Q: What is the target?

A: An ester cyclase from Katanobacteria, possibly a single domain of it. Its site centres on a mostly looped stretch with charged and polar side chains, flanked by more hydrophobic patches. All structures and outcomes here are computed, with each swap's effect inferred from a predicted interface rather than measured.

Q: The binder is an antibody Fv, numbered sequentially along each chain. How do its parts meet the site?

Target: MEPEKLKGIIRSYIEAINKNDPRALDGFFAPNLRTHTLPTGYPRGTEGLKTLISTYQKAFTNFKLKVDDIITEGDTVVVLWSATGKHTDDFMGARATGSALSIAGCSVYKISRDGKITDHWNFINQLDVLKQLGVDVEELQRMPAFA

Starting binder: VH: EVQLQQSGPELVKPGASVKMSCKASGYFILWYDMHWVKQKPGQGLEWIGYINPFYGKIKYNEKFKGKATLTSDKSSSTAYMELSSLTSEDSAVYYCARSSSMNYWGQGTLVTVSA VL: DIVMTQSPATLSVTPGDRVSLSCRASQSVEDTLHWYRQKSHESPRLLIKYAEFRESGIPSRFSGSGSGSDFTLSINSVEPEDVGVYYCQNDYNGIITFGSGTKLEIK

Co-folded model of the target and the binder:
């Protein structure tokens, strides 16, 4: 598939996320989507990825992803993105703070010949996210849930 | 779909204890605080405390220290509250509510303390 | 503790009216102020979080404003289903306090 078509599919997917409508994501995924970086305890595949997206969208009012760059190689698409929002609900154990979130990350996709996402990785500086949300990193490391 | 299902009504005697449950489904319980709220008949809402199952942190309203005990069981996705040394002042509906903004609530557990 | 004072205690209205409910904190809570509606025999439901942000699924006729110690919940055209008791709640410094409530009635 041509690089520009691959990029177009992923740009459309990112725009669908920004609509804050879980049904807007239907049709982007292959039936057996492989999810490689979901947190422990999340469902695998499409259900798990939608759950992760919903977790961000519910925790951060006005959550927006911005594509900063897109790179392709073969059937692989790499997205450098930034995200903003206001922390208005609990997030991964971090009590809501009302603070602005401004973070960057990287997502990796593989895309099938028929234009469906078959694989997903997501990479983020999780400690920076928790620090922006006021989580005491030393306290987190000493808590029984992490010991 | 997020759901909080609370245990059924309790009729108890003064001086006894009662333990009620709040079973969570449709989300990852470790990522959210569970709050407990008291409402006496015809009256307003009073915050009891919360438990954070991820950090293991528990915080009580000072008014309820020694009265309420909050626990959770990760394997069953259930939060618990025990009320001790019951008096007629403890007769109320008790709610569980998820997260600091309390965006999801259980249906309430009615506790009636009767001599 | 922070005391949350709501006024009026009861508000009797006609469907279609524009109404405002007041919540005053005894000290600044910045924007850590949430609004709930409780219908008869139901659990409370979150309407507005952090003073101004409407929760998902809440009709656009509901809006919130204010910061510091003075907050307002507005309903720009009251509907019969809006009958109930409205509570404000602060979450300043992790101590949670509810207001005494405003009862909204239809005339």
């Amino acid at each position: 598939m041509e690089p520009e078509k691959l990029k177009g599919i992923i740009r459309s997917y990112i725009e669908a996320i920004n609509k804050n409508d879980p049904r807007a994501l239907d049709g982007f995924f292959a039936p057996n989507l492989r999810t490689h970086t979901l947190p422990t305890g999340y469902p695998r595949g499409t259900e798990g990825l939608k759950t992760l997206i919903s977790t961000y969208q519910k925790a951060f009012t006005n959550f927006k992803l911005k594509v900063d760059d897109i790179i392709t190689e073969g059937d692989t698409v790499v997205v450098l993105w930034s995200a903003t929002g206001k922390h208005t609900d609990d997030f991964m154990g971090a009590r809501a703070t009302g603070s602005a979130l401004s973070i960057a990350g990287c997502s990796v996709y593989k895309i099938s010949r028929d234009g469906k996402i078959t694989d997903h990785w997501n990479f983020i500086n999780q400690l920076d996210v928790l620090k922006q949300l006021g989580v005491d990193v030393e306290e987190l490391q000493r808590m029984p849930a992490f010991a | 779909e997020v759901q909080l299902q609370q245990s059924g009504p309790e009729l108890v005697k003064p001086g006894a204890s009662v333990k009620m449950s709040c079973k969570a489904s449709g989300y990852f319980i470790l990522w959210y605080d569970m709050h407990w709220v008291k409402q006496k008949p015809g009256q307003g809402l009073e915050w009891i405390g919360y438990i954070n199952p991820f950090y293991g942190k528990i915080k009580y309203n000072e008014k309820f220290k020694g009265k309420a005990t909050l626990t959770s069981d990760k394997s069953s996705s259930t939060a618990y509250m025990e009320l001790s040394s019951l008096t007629s002042e403890d007769s109320a509906v008790y709610y569980c509510a998820r997260s600091s903004s309390m965006n999801y609530w259980g249906q309430g557990t009615l506790v009636t303390v009767s001599a | 503790d922070i005391v949350m004072t709501q006024s009026p205690a009861t508000l009797s209205v006609t469907p279609g009216d524009r109404v405002s409910l007041s919540c005053r904190a005894s000290q600044s809570v910045e924007d850590t102020l949430h609004w709930y509606r409780q219908k008869s025999h139901e659990s409370p439901r979150l309407l507005i979080k952090y003073a101004e942000f409407r929760e998902s699924g809440i009709p656009s006729r509901f809006s919130g404003s204010g910061s510091g110690s003075d907050f307002t919940l507005s309903i720009n055209s009251v509907e019969p289903e809006d009958v109930g008791v409205y509570y404000c709640q602060n979450d300043y410094n992790g101590i949670i306090t509810f207001g005494s409530g405003t009862k909204l009635e239809i005339k």

A: Heavy CDR-H3 meets target Asp89 and Asp90, CDR-H1 reaches from Asp90 to Tyr42, and CDR-H2 touches Met143. The light chain contacts target Lys86, Thr88 and Arg95.

Q: How would you characterise predicted binding with heavy S100A, light D31S and light Y50R?

A: Impaired, so the starting design remains the current lead. Heavy Ser100 hydrogen-bonds to target Asp90, light Asp31 forms a salt bridge with Lys86, and light Tyr50 rests against Thr88, Ala96 and Gly98. The variant has no reliable pose, and any of these swaps could be responsible.

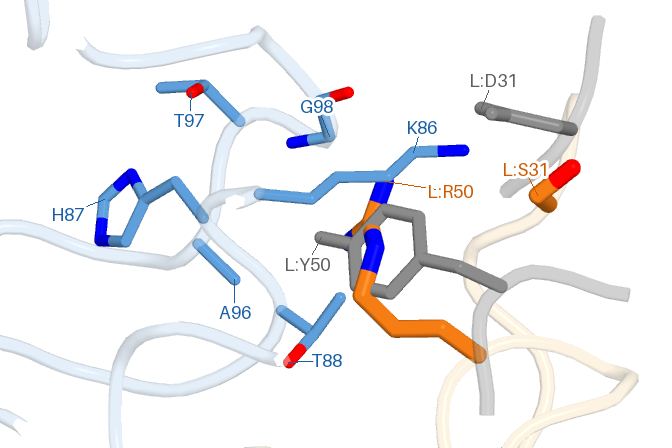
Light Y50R and D31S near target Lys86, Thr88 and Ala96, with old side chains gray, new ones orange and target residues blue. Here and below, any dashes link polar atoms that lie close in one sampled model; the text follows the consensus of the predictions, so the two can differ.

Q: What is the predicted verdict on heavy F28N with W31F?

A: Beneficial, and this becomes the current lead. Heavy Asn28 gives up phenylalanine's contacts with target Gly41 and Tyr42. Heavy Phe31 loses Pro39 and Tyr42 but keeps Met92 and a backbone hydrogen bond to Gly93. Elsewhere, contacts appear with target Arg95 and Ala96, so the smaller side chains may let the loops settle differently.

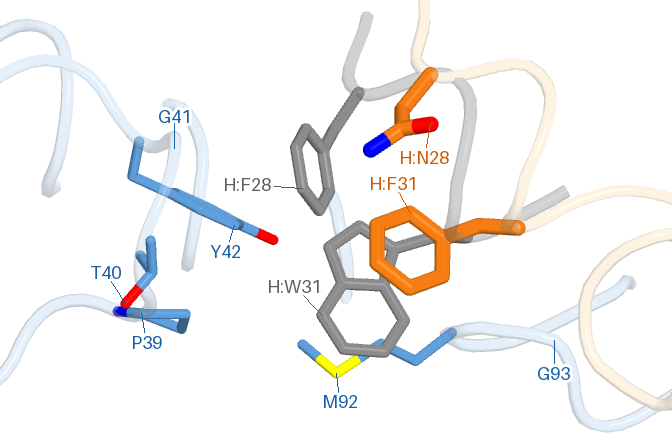
Heavy F28N and W31F beside target Pro39, Gly41, Tyr42 and Met92.

Q: Rate heavy Y32H with Y55F: expected to help, hurt or be neutral?

A: Expected to help, and both are carried forward. Heavy His32 touches target Asp90 as tyrosine does. Heavy Phe55 keeps Gly93, Val135 and Met143 and adds Glu139. Shedding a hydroxyl may suit that largely nonpolar patch, though neither swap is isolated.

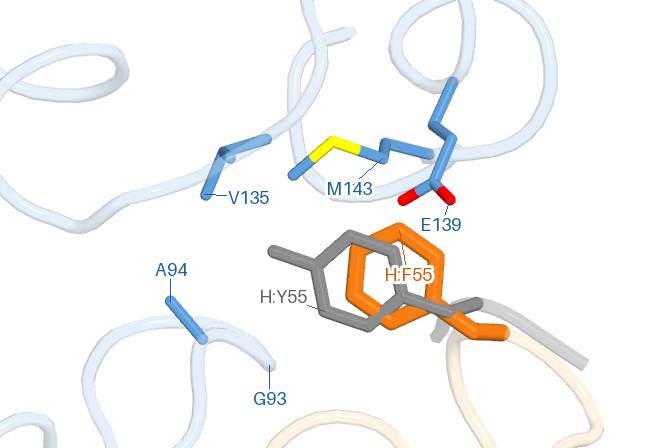
Heavy Y55F among target Gly93, Val135, Glu139 and Met143.

Q: Should light F53H with I96L bind worse than the current lead?

A: No, it should bind about the same, and the lead stays. Light His53 lies against target Thr61 and Lys86 just as phenylalanine does, while either side chain at light 96 only grazes Arg95. New hydrogen bonds from heavy His32 and Phe55 bring no clear benefit.

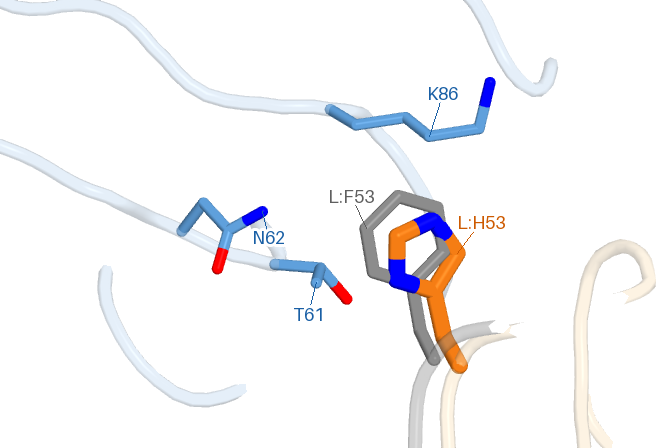
Light F53H next to target Thr61, Asn62 and Lys86.

Q: How does modelled binding change with heavy K57Y and light K49N?

A: It is greatly impaired, and the variant is dropped. Heavy Lys57 has no stable target contact, whereas light Lys49, a framework residue, touches and hydrogen-bonds to target Thr88. The shorter asparagine may not reach, but without a dependable pose the cause is uncertain.

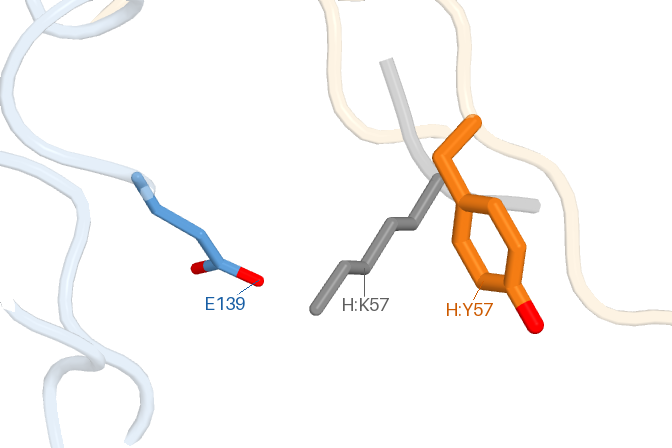
Heavy K57Y near target Glu139, with the variant laid onto the earlier design's pose.

Q: Your verdict on heavy F54M?

A: Predicted to be beneficial, making it the current lead. Heavy Met54 keeps the ring's contacts with target Gly93, Met143 and Pro144, and loses Phe146. Heavy Phe55 gains a backbone hydrogen bond to Arg142, and heavy Ser99 a hydrogen bond to Asp89. A flexible hydrophobic chain seems to fit here better than a rigid ring.

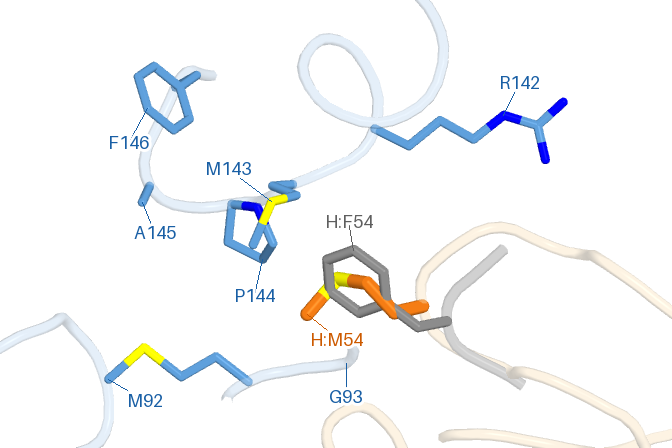
Heavy F54M beside target Gly93, Met143, Pro144 and Phe146.

Q: Do heavy D33Y and S101M help, hurt or make no difference?

A: They are predicted to hurt badly, so neither is kept. Heavy Tyr33 retains a backbone bond to target Asp90 and contact with Arg95; aspartate's salt bridge to Arg95 goes, as does its like-charge approach to Asp90. Heavy Met101 touches Asp89 without serine's hydrogen bond. Heavy Ser99 and light Lys49 lose hydrogen bonds too, suggesting that the added bulk disturbs this polar centre.

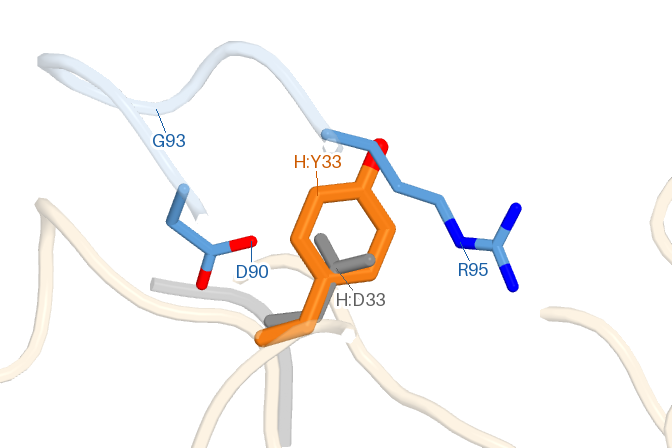
Heavy D33Y near target Asp90, Gly93 and Arg95.

Q: Should heavy L30I with N103P bind worse than the current lead?

A: Yes, it should bind far worse, and the lead stands. Heavy Leu30 only brushes target Gly93, while heavy Asn103 hydrogen-bonds to Asp89. Proline cannot donate that bond and restricts the backbone, making it the likelier culprit, but no trustworthy pose emerges to check this.

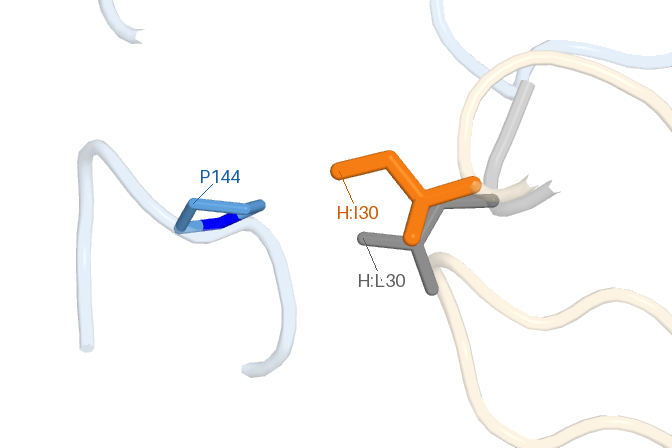
Heavy L30I near target Pro144.

Q: How would you characterise light N93D?

A: Predicted binding is essentially unchanged, and the swap is not adopted. Neither asparagine nor aspartate at this CDR-L3 position holds a target contact, so the new charge apparently has no partner.

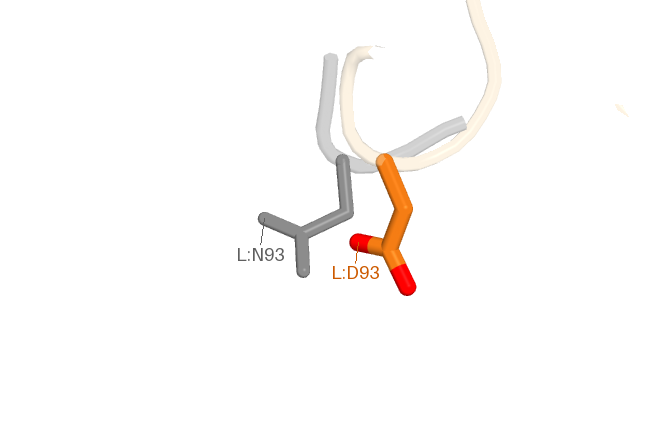
Light N93D, with no target residue close enough to be drawn.

Q: What is the computed verdict on heavy G56P with S101Y?

A: Strongly detrimental, so both are discarded. Heavy Gly56 skims target Arg142, and heavy Ser101 hydrogen-bonds to Asp89. The variant cannot be placed with confidence. Proline could distort CDR-H2, or tyrosine could crowd Asp89, which would fit the earlier result with methionine at 101.

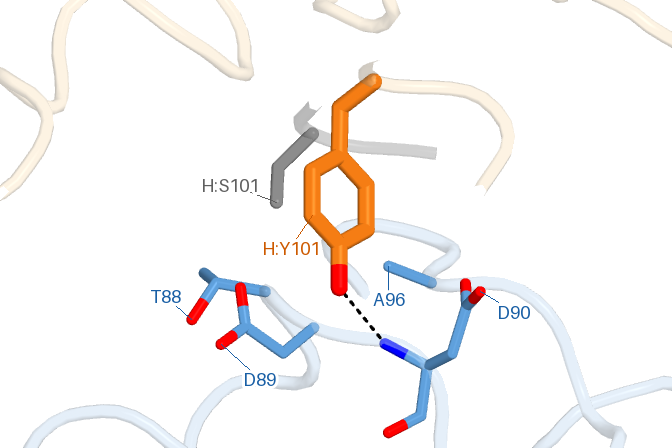
Heavy S101Y beside target Thr88, Asp89, Asp90 and Ala96.

Q: How do you rate heavy S99V?

A: It is expected to hurt severely, leaving the lead in place. Heavy Ser99 hydrogen-bonds to target Asp89, while the valine variant finds no reliable pose. That bond comes and goes among favorable designs, so the trouble may instead be a branched, nonpolar group beside two aspartates.

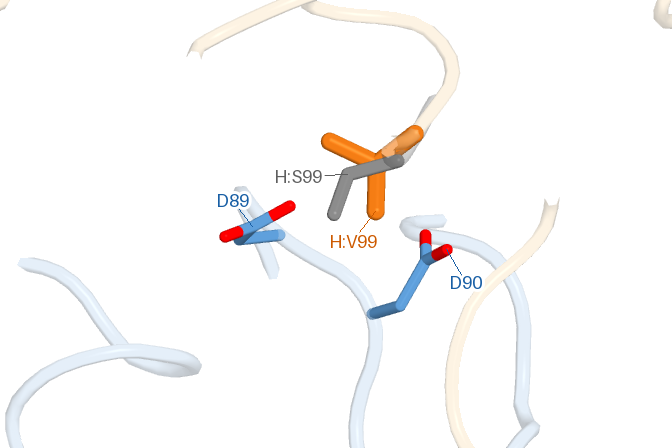
Heavy S99V near target Asp89 and Asp90, with the variant laid onto the earlier design's pose.

Q: Should heavy N28I, F31Y and D33T together bind worse than the current lead?

A: No, they should bind better, and all are carried forward. Heavy Ile28 restores contact with target Gly41 and Tyr42. Heavy Tyr31 keeps Met92 and Gly93, reaches Tyr42 and hydrogen-bonds to the Thr40 backbone. Heavy Thr33 gives up the Arg95 salt bridge but replaces a like-charge approach to Asp90 with a hydrogen bond. The credit cannot be divided, but that salt bridge appears dispensable.

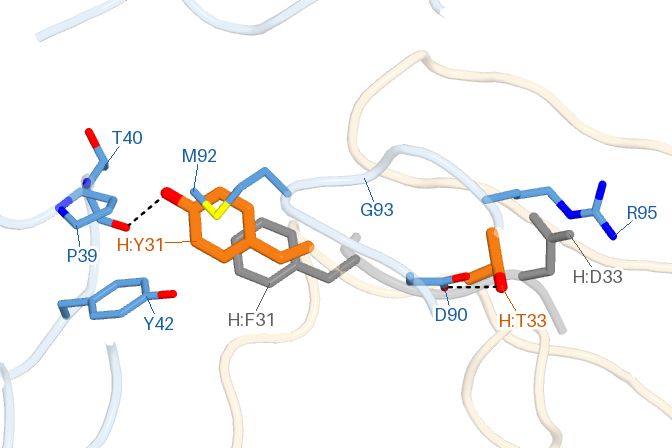
Heavy F31Y and D33T with target Thr40, Tyr42, Asp90 and Arg95.

Q: What happens to predicted binding with heavy L30H and light G94L?

A: It is impaired, and the lead holds. Heavy Leu30 now rests on target Pro144, a contact histidine loses. Light Leu94 presses on Arg95, which glycine scarcely reaches, while light Tyr50 loses Ala96. Either lost hydrophobic contact or crowding near Arg95 could explain it.

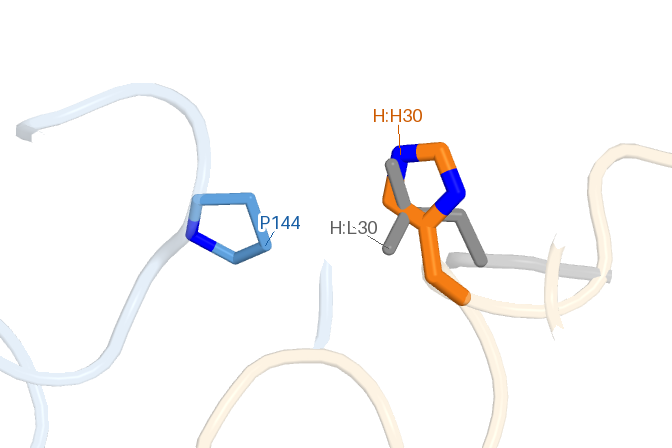
Heavy L30H next to target Pro144.

Q: And the verdict on light K49R with Y50L?

A: Predicted to be strongly detrimental, so neither is retained. Light Arg49 keeps lysine's contacts with target Thr88, adding a bond to its backbone and a salt bridge to Asp89. Light Leu50, however, touches only Thr88, whereas tyrosine also covers Lys86, Ala96 and Gly98. Losing that broad ring plausibly outweighs the new bonds, though arginine may share the blame.

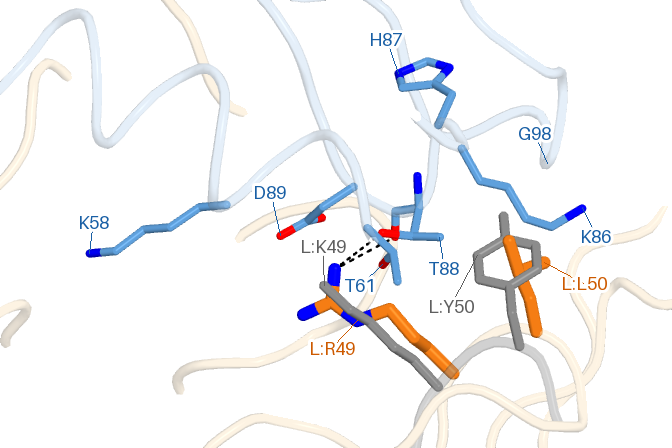
Light K49R and Y50L near target Lys86, Thr88, Asp89 and Gly98.

Q: Which design is best overall?

A: The one carrying heavy F28I, W31Y, Y32H, D33T, F54M and Y55F, with the light chain unchanged. Its modelled interface is confident, and it is predicted to bind far better than the start.

Final binder: VH: EVQLQQSGPELVKPGASVKMSCKASGYIILYHTMHWVKQKPGQGLEWIGYINPMFGKIKYNEKFKGKATLTSDKSSSTAYMELSSLTSEDSAVYYCARSSSMNYWGQGTLVTVSA VL: DIVMTQSPATLSVTPGDRVSLSCRASQSVEDTLHWYRQKSHESPRLLIKYAEFRESGIPSRFSGSGSGSDFTLSINSVEPEDVGVYYCQNDYNGIITFGSGTKLEIK

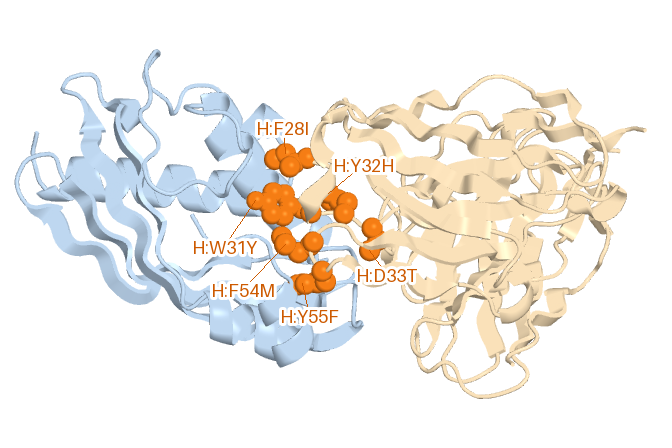
The whole final complex, with the target pale blue, the binder pale orange and side chains that differ from the start as orange spheres.

Q: What does this target want from a binder?

A: The predictions favor small polar side chains around target Asp89 and Asp90: heavy Thr33, Ser99, Ser100, Ser101 and Asn103. On the flanks they favor hydrophobic contact, with heavy Ile28 and Tyr31 at target Tyr42, Leu30 at Pro144, and Met54 and Phe55 at Met143.

In the light chain, they favor keeping Tyr50's ring across target Thr88 and Ala96, Lys49's hydrogen bond to Thr88, and Asp31 and Asp91 paired with target Lys86 and Arg95. Light 53, 93 and 96 look more tolerant.

They argue against bulky or nonpolar replacements beside the two target aspartates, proline at heavy 56 or 103, and losing the ring at light 50. Most of these preferences rest on combined swaps; only heavy F54M and S99V shift the prediction when tried alone.